# An antibody Fv against an exonuclease domain-containing protein

The starting design is an antibody Fv modelled against an exonuclease domain-containing protein from Gammaproteobacteria. It sits on the target through all three VL loops and CDR-H3.

Target: MRKHPCPAIIDIEASGFGAHSYPIEIGAVNARGDRYCALIQPQPDWTHWSEQAQRIHGIARELALNSGKPARQVCAELNQFLGAITCYSDAWTHDSPWLTRLFFAGRTNPSFHLSPIELIASEDQLLCWDETKQRLQQQLAIRRHRASGDAYLIQQTYLATRQLANCPTKVAERRAAGKGL

Starting design: VH: EVQLLESGGGLVQPGGSLRLSCAASGFTFSSREMSWVRQAPGKGLEWVSSISPSGGSTYYADSVKGRFTISRDNSKNTLYLQMNSLRAEDTAVYYCARHFGIILESLKGLDVWGQGTTVTVSS VL: QAVLTQPASLSASPGASASLTCTLRSGLIVQFLIIYWYQQKPGSPPQYLLRYNTDAHKQQGSGVPSRFSGSKDASANAGILLISGLQSEDEADYYCMIEGPDILVFGGGTKLTVL

Predicted complex (target, then binder):
């Protein structure tokens, strides 16, 4: 079993999905468990908005416009908070392009790399991931779909699933699914 | 061994239609995202279309959107590409390709390729 | 402006090394992307070589010799394929690829000649 230290996590809430979507809130948790959170002021040409996404994350576009930090400031703060490490995401296919838009808008070179969490989580961890994440959300009273809370939840899910390598439900599900196919 | 075998290529006039097939063997077809990639004569690779393992989600390059339809029949281990309203610029070798496995579904790289089938669109 | 730019051709001697670059267009950031590499010999389909994100998160394709390796040059905003100890069978076209939401994008390819 490969042992990975406590992973740094990024999570992003966005205006919605699709080619014109953009980041509106970024959360991070470092290897020590410190948290970073920032609401991002949309660029003038960032006009996409999904009412469905707003219902999920609870952030009105007006709040981001009026109270968000400039992209350059968020990028500088992220670089300082994370340093020169690999950060992980459980939604990498969406978080990678959103993070790119943020750093491009901020005219800032990132100090860190982004990688899918699947590259450090074992098969056994992934099989019990959703169940563990749901349990931890309730135990930790985390309000879902806000970036820093979700980043912390993802980190805790990684750590908890690492300790639960022989989850009984996971073993039964793997055997029922014909493990080794 | 994993194998992908394309068929259905041929000569067709502009405006015509053609249906490509890709027979898959040696792996659990229904668990893998699949793609079509094409290569015009003397040119590079161009992604055309992808389809989720269940067939529930489909994706298309802008150059083919509205004209091409990707589909799959998991009971027959076969991937399809229906090509309508064909144009001269659709002339290419068409490859069937498999994405990495379901554990790494965030990684949409192509790990296995077929031999290709040639489509020529000419008056 | 192409999304991924590769030099059209490159020549190197047997036993030497070749460094093949894949430069991302402005507005993309190599640190946030995984770079995939493919080899294609004349008359054959492409074959997966490797992918590279970081030294800790890289993967060699099945049967691909260890003399093939990936890296990134953040200052050039580029992925790099290094082929060391060049052999005549390494003569081929090489493509880089990146993934985005719902799309895949290939570079234009580099023809490597081993003289």
């Amino acid at each position: 079993m490969r042992k990975h230290p406590c992973p740094a996590i990024i999570d992003i809430e966005a205006s919605g999905f699709g080619a014109h979507s953009y980041p509106i809130e970024i959360g991070a948790v470092n290897a020590r468990g410190d948290r970073y959170c920032a609401l991002i002021q949309p660029q003038p040409d960032w006009t996409h908005w999904s009412e469905q996404a707003q219902r999920i994350h609870g952030i009105a576009r007006e709040l981001a416009l009026n109270s968000g930090k400039p992209a350059r400031q968020v990028c500088a703060e992220l670089n300082q908070f994370l340093g020169a490490i690999t950060c992980y995401s459980d939604a990498w296919t969406h978080d990678s392009p959103w993070l790119t838009r943020l750093f491009f808008a901020g005219r800032t070179n990132p100090s860190f790399h982004l990688s899918p969490i699947e590259l450090i989580a074992s098969e056994d961890q992934l099989l019990c991931w959703d169940e563990t994440k749901q349990r931890l959300q309730q135990q930790l009273a985390i309000r879902r779909h806000r970036a820093s809370g979700d980043a912390y939840l993802i980190q805790q899910t990684y750590l908890a699933t690492r300790q639960l390598a022989n989850c009984p439900t996971k073993v039964a599900e793997r055997r029922a699914a014909g493990k080794g196919l | 061994e994993v194998q992908l075998l394309e068929s259905g290529g041929g000569l067709v006039q502009p405006g015509g239609s053609l249906r490509l097939s890709c027979a898959a063997s040696g792996f659990t077809f229904s668990s893998r995202e699949m793609s079509w990639v094409r290569q015009a004569p003397g040119k590079g690779l161009e992604w055309v279309s992808s389809i989720s393992p269940s067939g529930g989600s489909t994706y298309y390059a802008d150059s083919v959107k509205g004209r091409f339809t990707i589909s799959r029949d998991n009971s027959k281990n076969t991937l399809y590409l229906q090509m309508n309203s064909l144009r001269a610029e659709d002339t290419a070798v068409y490859y069937c390709a498999r994405h990495f496995g379901i554990i790494l579904e965030s990684l949409k790289g192509l790990d296995v390729w077929g031999q290709g089938t040639t489509v020529t669109v000419s008056s | 402006q192409a999304v991924l730019t590769q030099p059209a051709s490159l020549s190197a001697s047997p036993g030497a090394s070749a460094s093949l670059t894949c430069t991302l267009r402005s507005g993309l950031i190599v640190q946030f992307l995984i770079i995939y590499w493919y080899q294609q010999k004349p008359g054959s389909p492409p074959q997966y070589l490797l992918r590279y994100n970081t030294d800790a998160h890289k993967q060699q394709g099945s049967g691909v010799p260890s003399r093939f390796s990936g890296s990134k040059d953040a200052s050039a905003n580029a992925g790099i394929l290094l082929i060391s100890g060049l052999q005549s069978e390494d003569e081929a076209d090489y493509y880089c690829m990146i993934e985005g939401p719902d799309i895949l994008v290939f570079g234009g390819g580099t023809k490597l000649t081993v003289l």

Numbering is sequential along each chain, and antibody residues are marked VH or VL. In CDR-L1, VL F32 lies in a largely hydrophobic patch around target F103. CDR-L2 follows the target strand at H113 to S115, CDR-L3 reaches target W92 and P97, and CDR-H3 meets target P116, E118 and E123. Every structure and binding outcome here comes from computational prediction rather than measurement.

## CDR-L3 and CDR-H3 near target T93

How would VL P101F change the interaction with the target? It is predicted to strengthen it greatly. Proline touches only target P97, whereas phenylalanine also reaches A19, H94 and W98 and makes a backbone hydrogen bond with T93. VH L107 now meets target L119, and VL D102 hydrogen-bonds to target H94. The ring probably fills space that proline leaves empty. This variant becomes the best design so far.

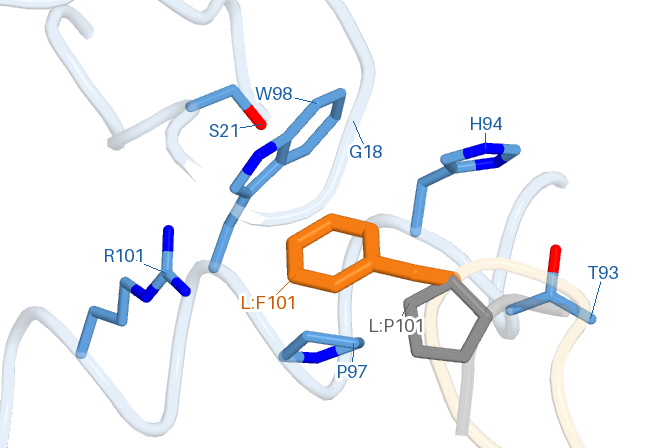
VL P101F, with the old side chain gray, the new one orange and target residues including H94, P97 and W98 blue. These views use one predicted model apiece and draw its polar contacts as dashes; only those that persist from model to model count as bonds in the text.

What does VH K108S do to binding? It sharply erodes predicted binding and is set aside. Lysine only grazes target T93, and the serine variant cannot be placed reliably, so the contacts do not explain the loss.

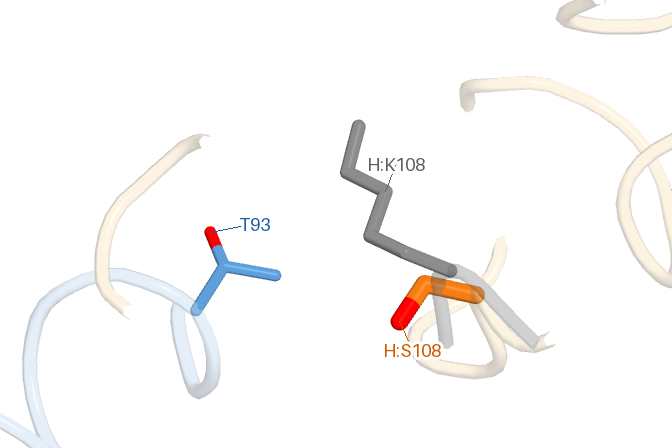
VH K108S, laid onto the earlier design's pose, beside target T93.

Does VL F101I bring stronger binding than the best design so far? No, modelled binding is far weaker. The model finds no dependable pose to replace the one holding the ring against target A19, H94, P97 and W98. A branched side chain may be a poor substitute for that broad, flat surface, and phenylalanine stays.

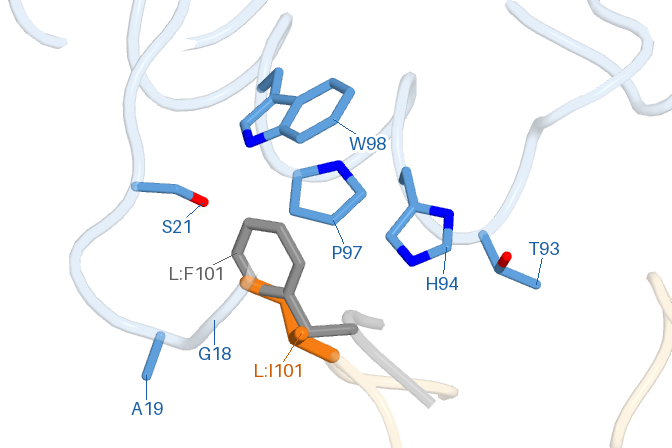
VL F101I near target A19, H94, P97 and W98.

## CDR-L1 and the surface around target P116

Is VL I34Y a gain-of-affinity replacement? No, it greatly reduces predicted affinity. Isoleucine rests against target W92 and P116, while the tyrosine variant has no trustworthy placement. The larger ring may not fit this space, and isoleucine is kept.

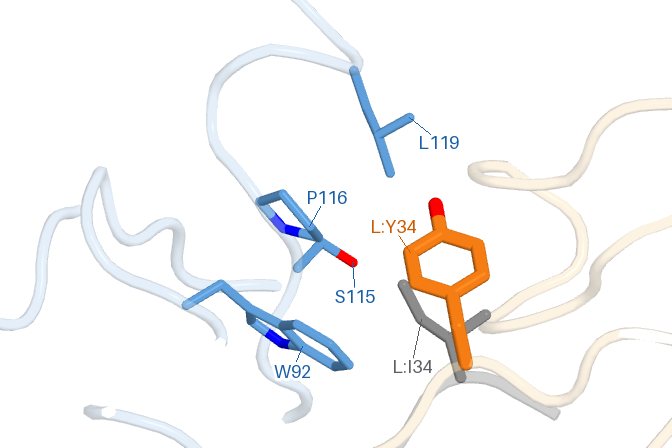
VL I34Y beside target W92 and P116.

How would VL F32E alter the interaction? It is expected to weaken it severely. Phenylalanine nestles among target L99, T100, F103, P110 and F112, with its backbone hydrogen-bonded to S96. Glutamate leaves the pose uncertain, plausibly because burying a charge in this oily patch is costly. The variant is dropped.

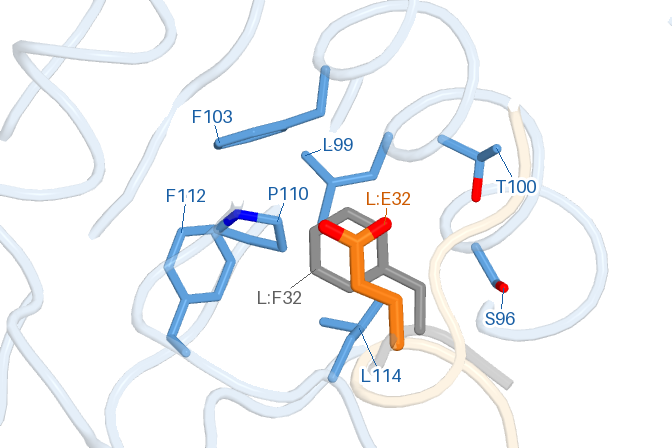
VL F32E, laid onto the earlier design's pose, among target L99, F103, P110 and F112.

How does VH L107I affect binding? It erodes computed binding, so leucine remains. Isoleucine keeps leucine's contact with target L119 and adds P116, but the hydrogen bonds from VL F101 to target T93 and from VL D102 to target H94 disappear. Branching nearer the backbone may shift how the Fv sits.

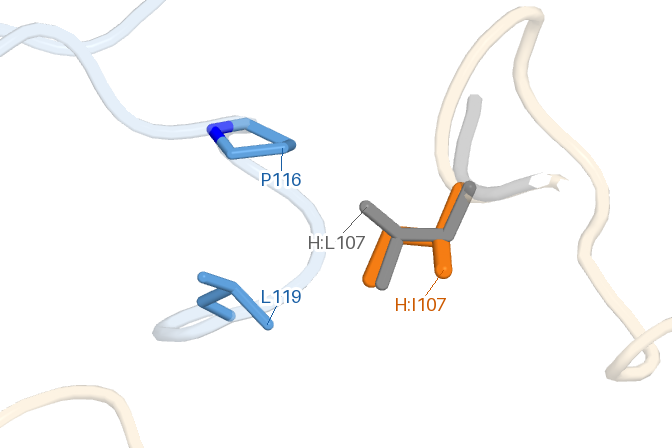
VH L107I next to target P116 and L119.

Does VL Q31H produce stronger binding? No, predicted binding roughly matches the best design so far. Both side chains lie against target P110 and H113, suggesting that either polar residue can cover this spot. Glutamine is retained.

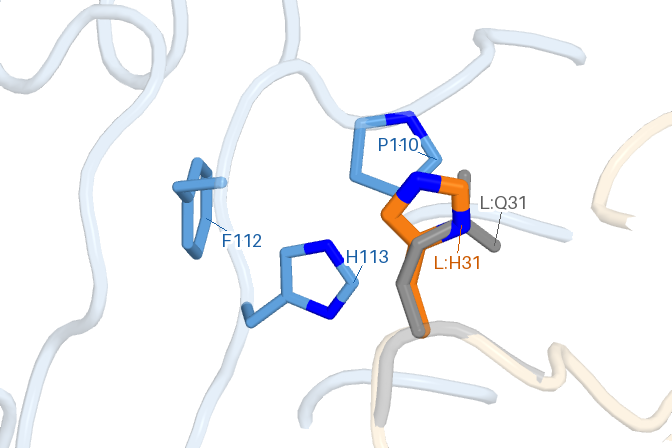
VL Q31H with target P110, F112 and H113.

## The VL loops along the target helix

Does VL G100F raise affinity? Yes, predicted affinity improves. Glycine merely brushes target T93 and P97, while phenylalanine settles against P97. The added nonpolar contact appears to outweigh the loss of the backbone hydrogen bond between VL F101 and target T93. This variant, which also carries VL P101F, becomes the best design so far.

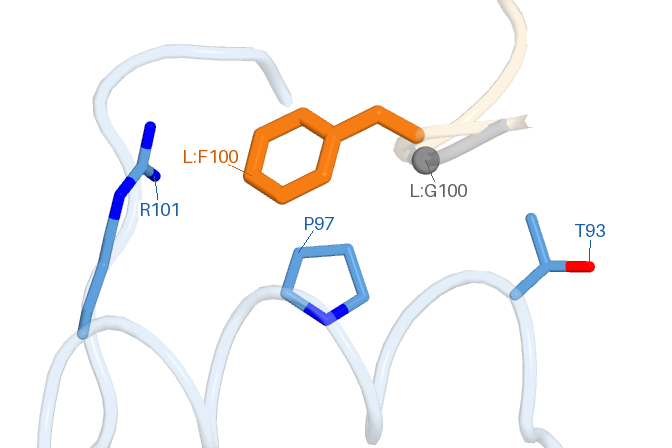
VL G100F near target T93, P97 and R101.

What would VL F32Y do to the interaction? It would weaken it greatly in the model and is not kept. Tyrosine preserves the backbone bond to target S96 and contact with T100 and P110, but loses L99, F103 and F112. VL I29 also loses target F103 and P110, and VL Q31 loses P110. New contacts from VH I102 to target E123, L126 and L127 do not compensate. The hydroxyl probably stops the ring from seating fully.

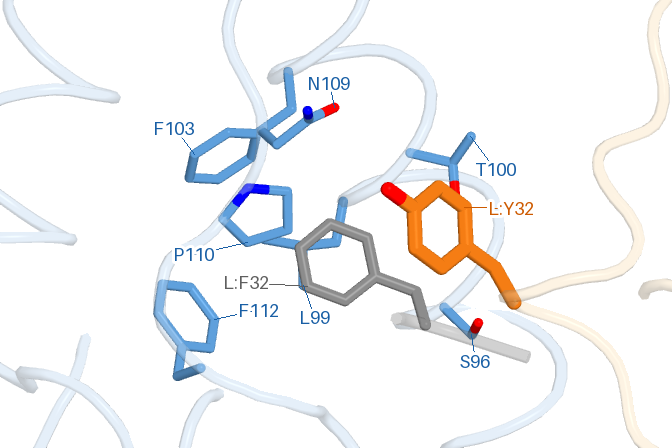
VL F32Y among target L99, T100, F103, P110 and F112.

How does binding respond to VL L33F? Predicted binding declines, and leucine stays. Leucine only skims target W92 and S96, whereas phenylalanine leans on T100. VH K108 gains contact with target T93, and VL F101 regains its bond there, but VL Q31 loses a backbone hydrogen bond with target L114. The ring may nudge CDR-L1 off that strand.

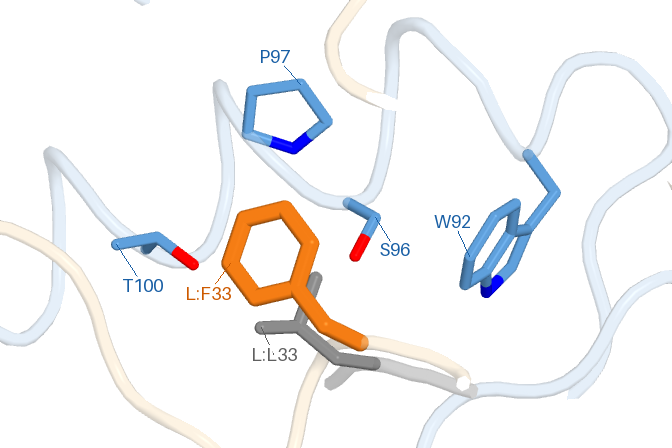
VL L33F beside target W92, S96 and T100.

Does VL F101V bind more strongly than the best design so far? No, computed binding weakens. In this background phenylalanine reaches target A19, H94, P97, W98 and R101, of which valine keeps only A19 and P97. VL Q31 gains a hydrogen bond to the target P110 backbone, but VH L104 loses target E118 and VL E99 loses target W92. Valine seems too small to span the site, and the ring is retained.

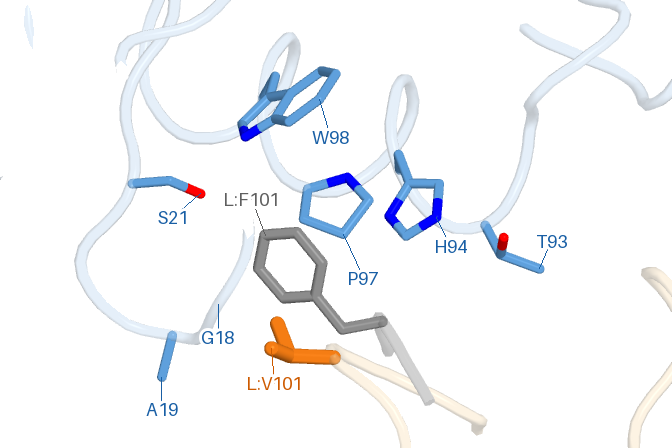
VL F101V near target A19, H94, P97 and W98.

## CDR-H3 near target E118, and the edge of CDR-L3

Is VH L104D a gain-of-affinity replacement? No, predicted affinity falls steeply, and the variant is discarded. Leucine lies against target E118 and L126, while aspartate puts a negative charge near target D130. VH I103 also loses target L127. Repulsion and lost packing probably both contribute.

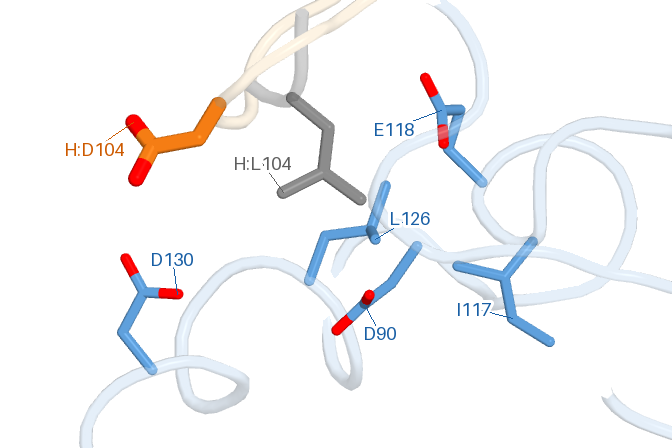
VH L104D with target E118, L126 and D130.

How would VH S106G change the interaction? It is predicted to weaken it. Serine touches target P116 and hydrogen-bonds to E118 through both backbone and side chain. Glycine instead makes only a backbone bond to target T93, and VH I103 loses target L127. Serine likely anchors the loop, and it stays.

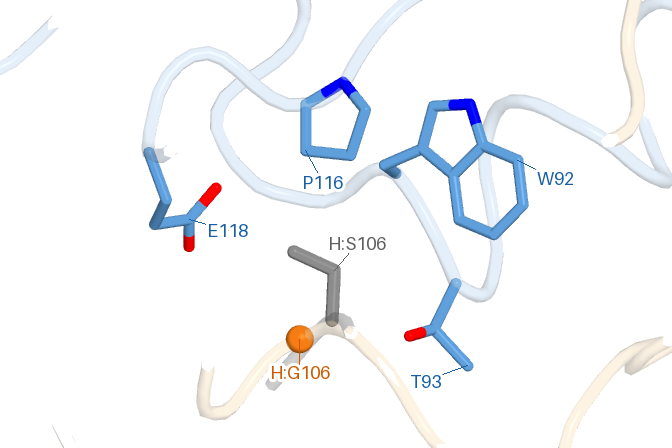
VH S106G near target T93, P116 and E118.

What does VL D102G do to binding? It boosts predicted binding and is carried forward. Aspartate by now makes only slight contact with target T93 and H94, and glycine has no consistent partner. VL F101 gains target G18, although VH I103, VH L104 and VL E99 lose target L127, L126 and W92, respectively. Glycine may let the neighbouring ring settle, but the contacts alone do not explain the gain.

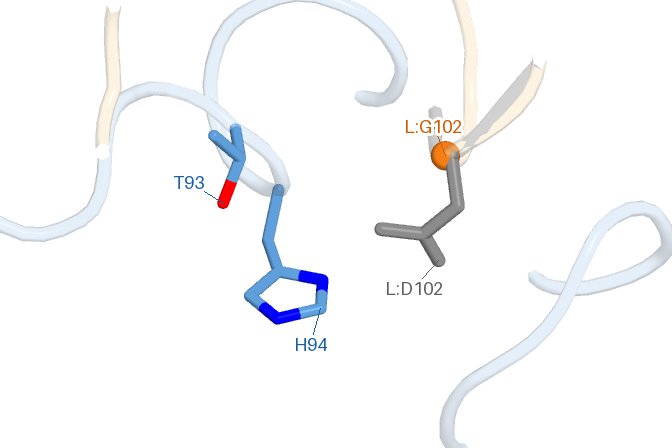
VL D102G beside target T93 and H94.

## The whole interface

The overall best design combines VL G100F, P101F and D102G. Its interface is confidently modelled, and its predicted binding is far better than that of the start.

Final design: VH: EVQLLESGGGLVQPGGSLRLSCAASGFTFSSREMSWVRQAPGKGLEWVSSISPSGGSTYYADSVKGRFTISRDNSKNTLYLQMNSLRAEDTAVYYCARHFGIILESLKGLDVWGQGTTVTVSS VL: QAVLTQPASLSASPGASASLTCTLRSGLIVQFLIIYWYQQKPGSPPQYLLRYNTDAHKQQGSGVPSRFSGSKDASANAGILLISGLQSEDEADYYCMIEFFGILVFGGGTKLTVL

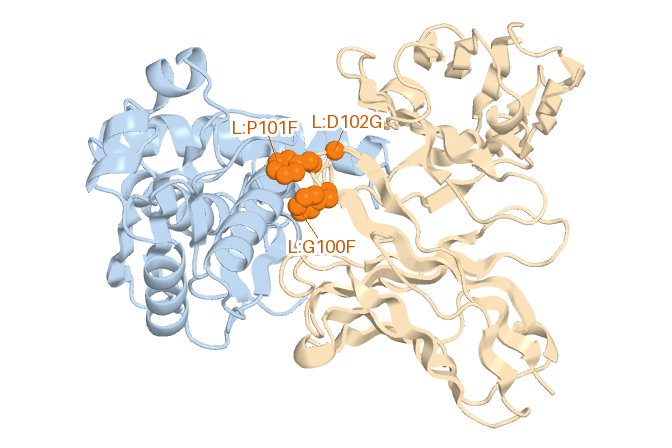
The final complex, with the target pale blue, the binder pale orange and side chains that differ from the start as orange spheres.

The predictions favor phenylalanine at VL 32 against the target's F103 patch, and at VL 100 and 101 around target P97, with glycine at VL 102. They prefer isoleucine at VL 34, leucine at VL 33 and at VH 104 and 107, and a hydrogen-bonding serine at VH 106. VL 31 accepts glutamine or histidine. VL N53 and H57 supply further hydrogen bonds, though no variant tests them.

They disfavor a charge or hydroxyl at VL 32, smaller branched side chains at VL 101, aromatic bulk at VL 33 or 34, and an acid at VH 104 near target D130. They also argue against exchanging VH K108 for serine, despite how little that lysine touches the target.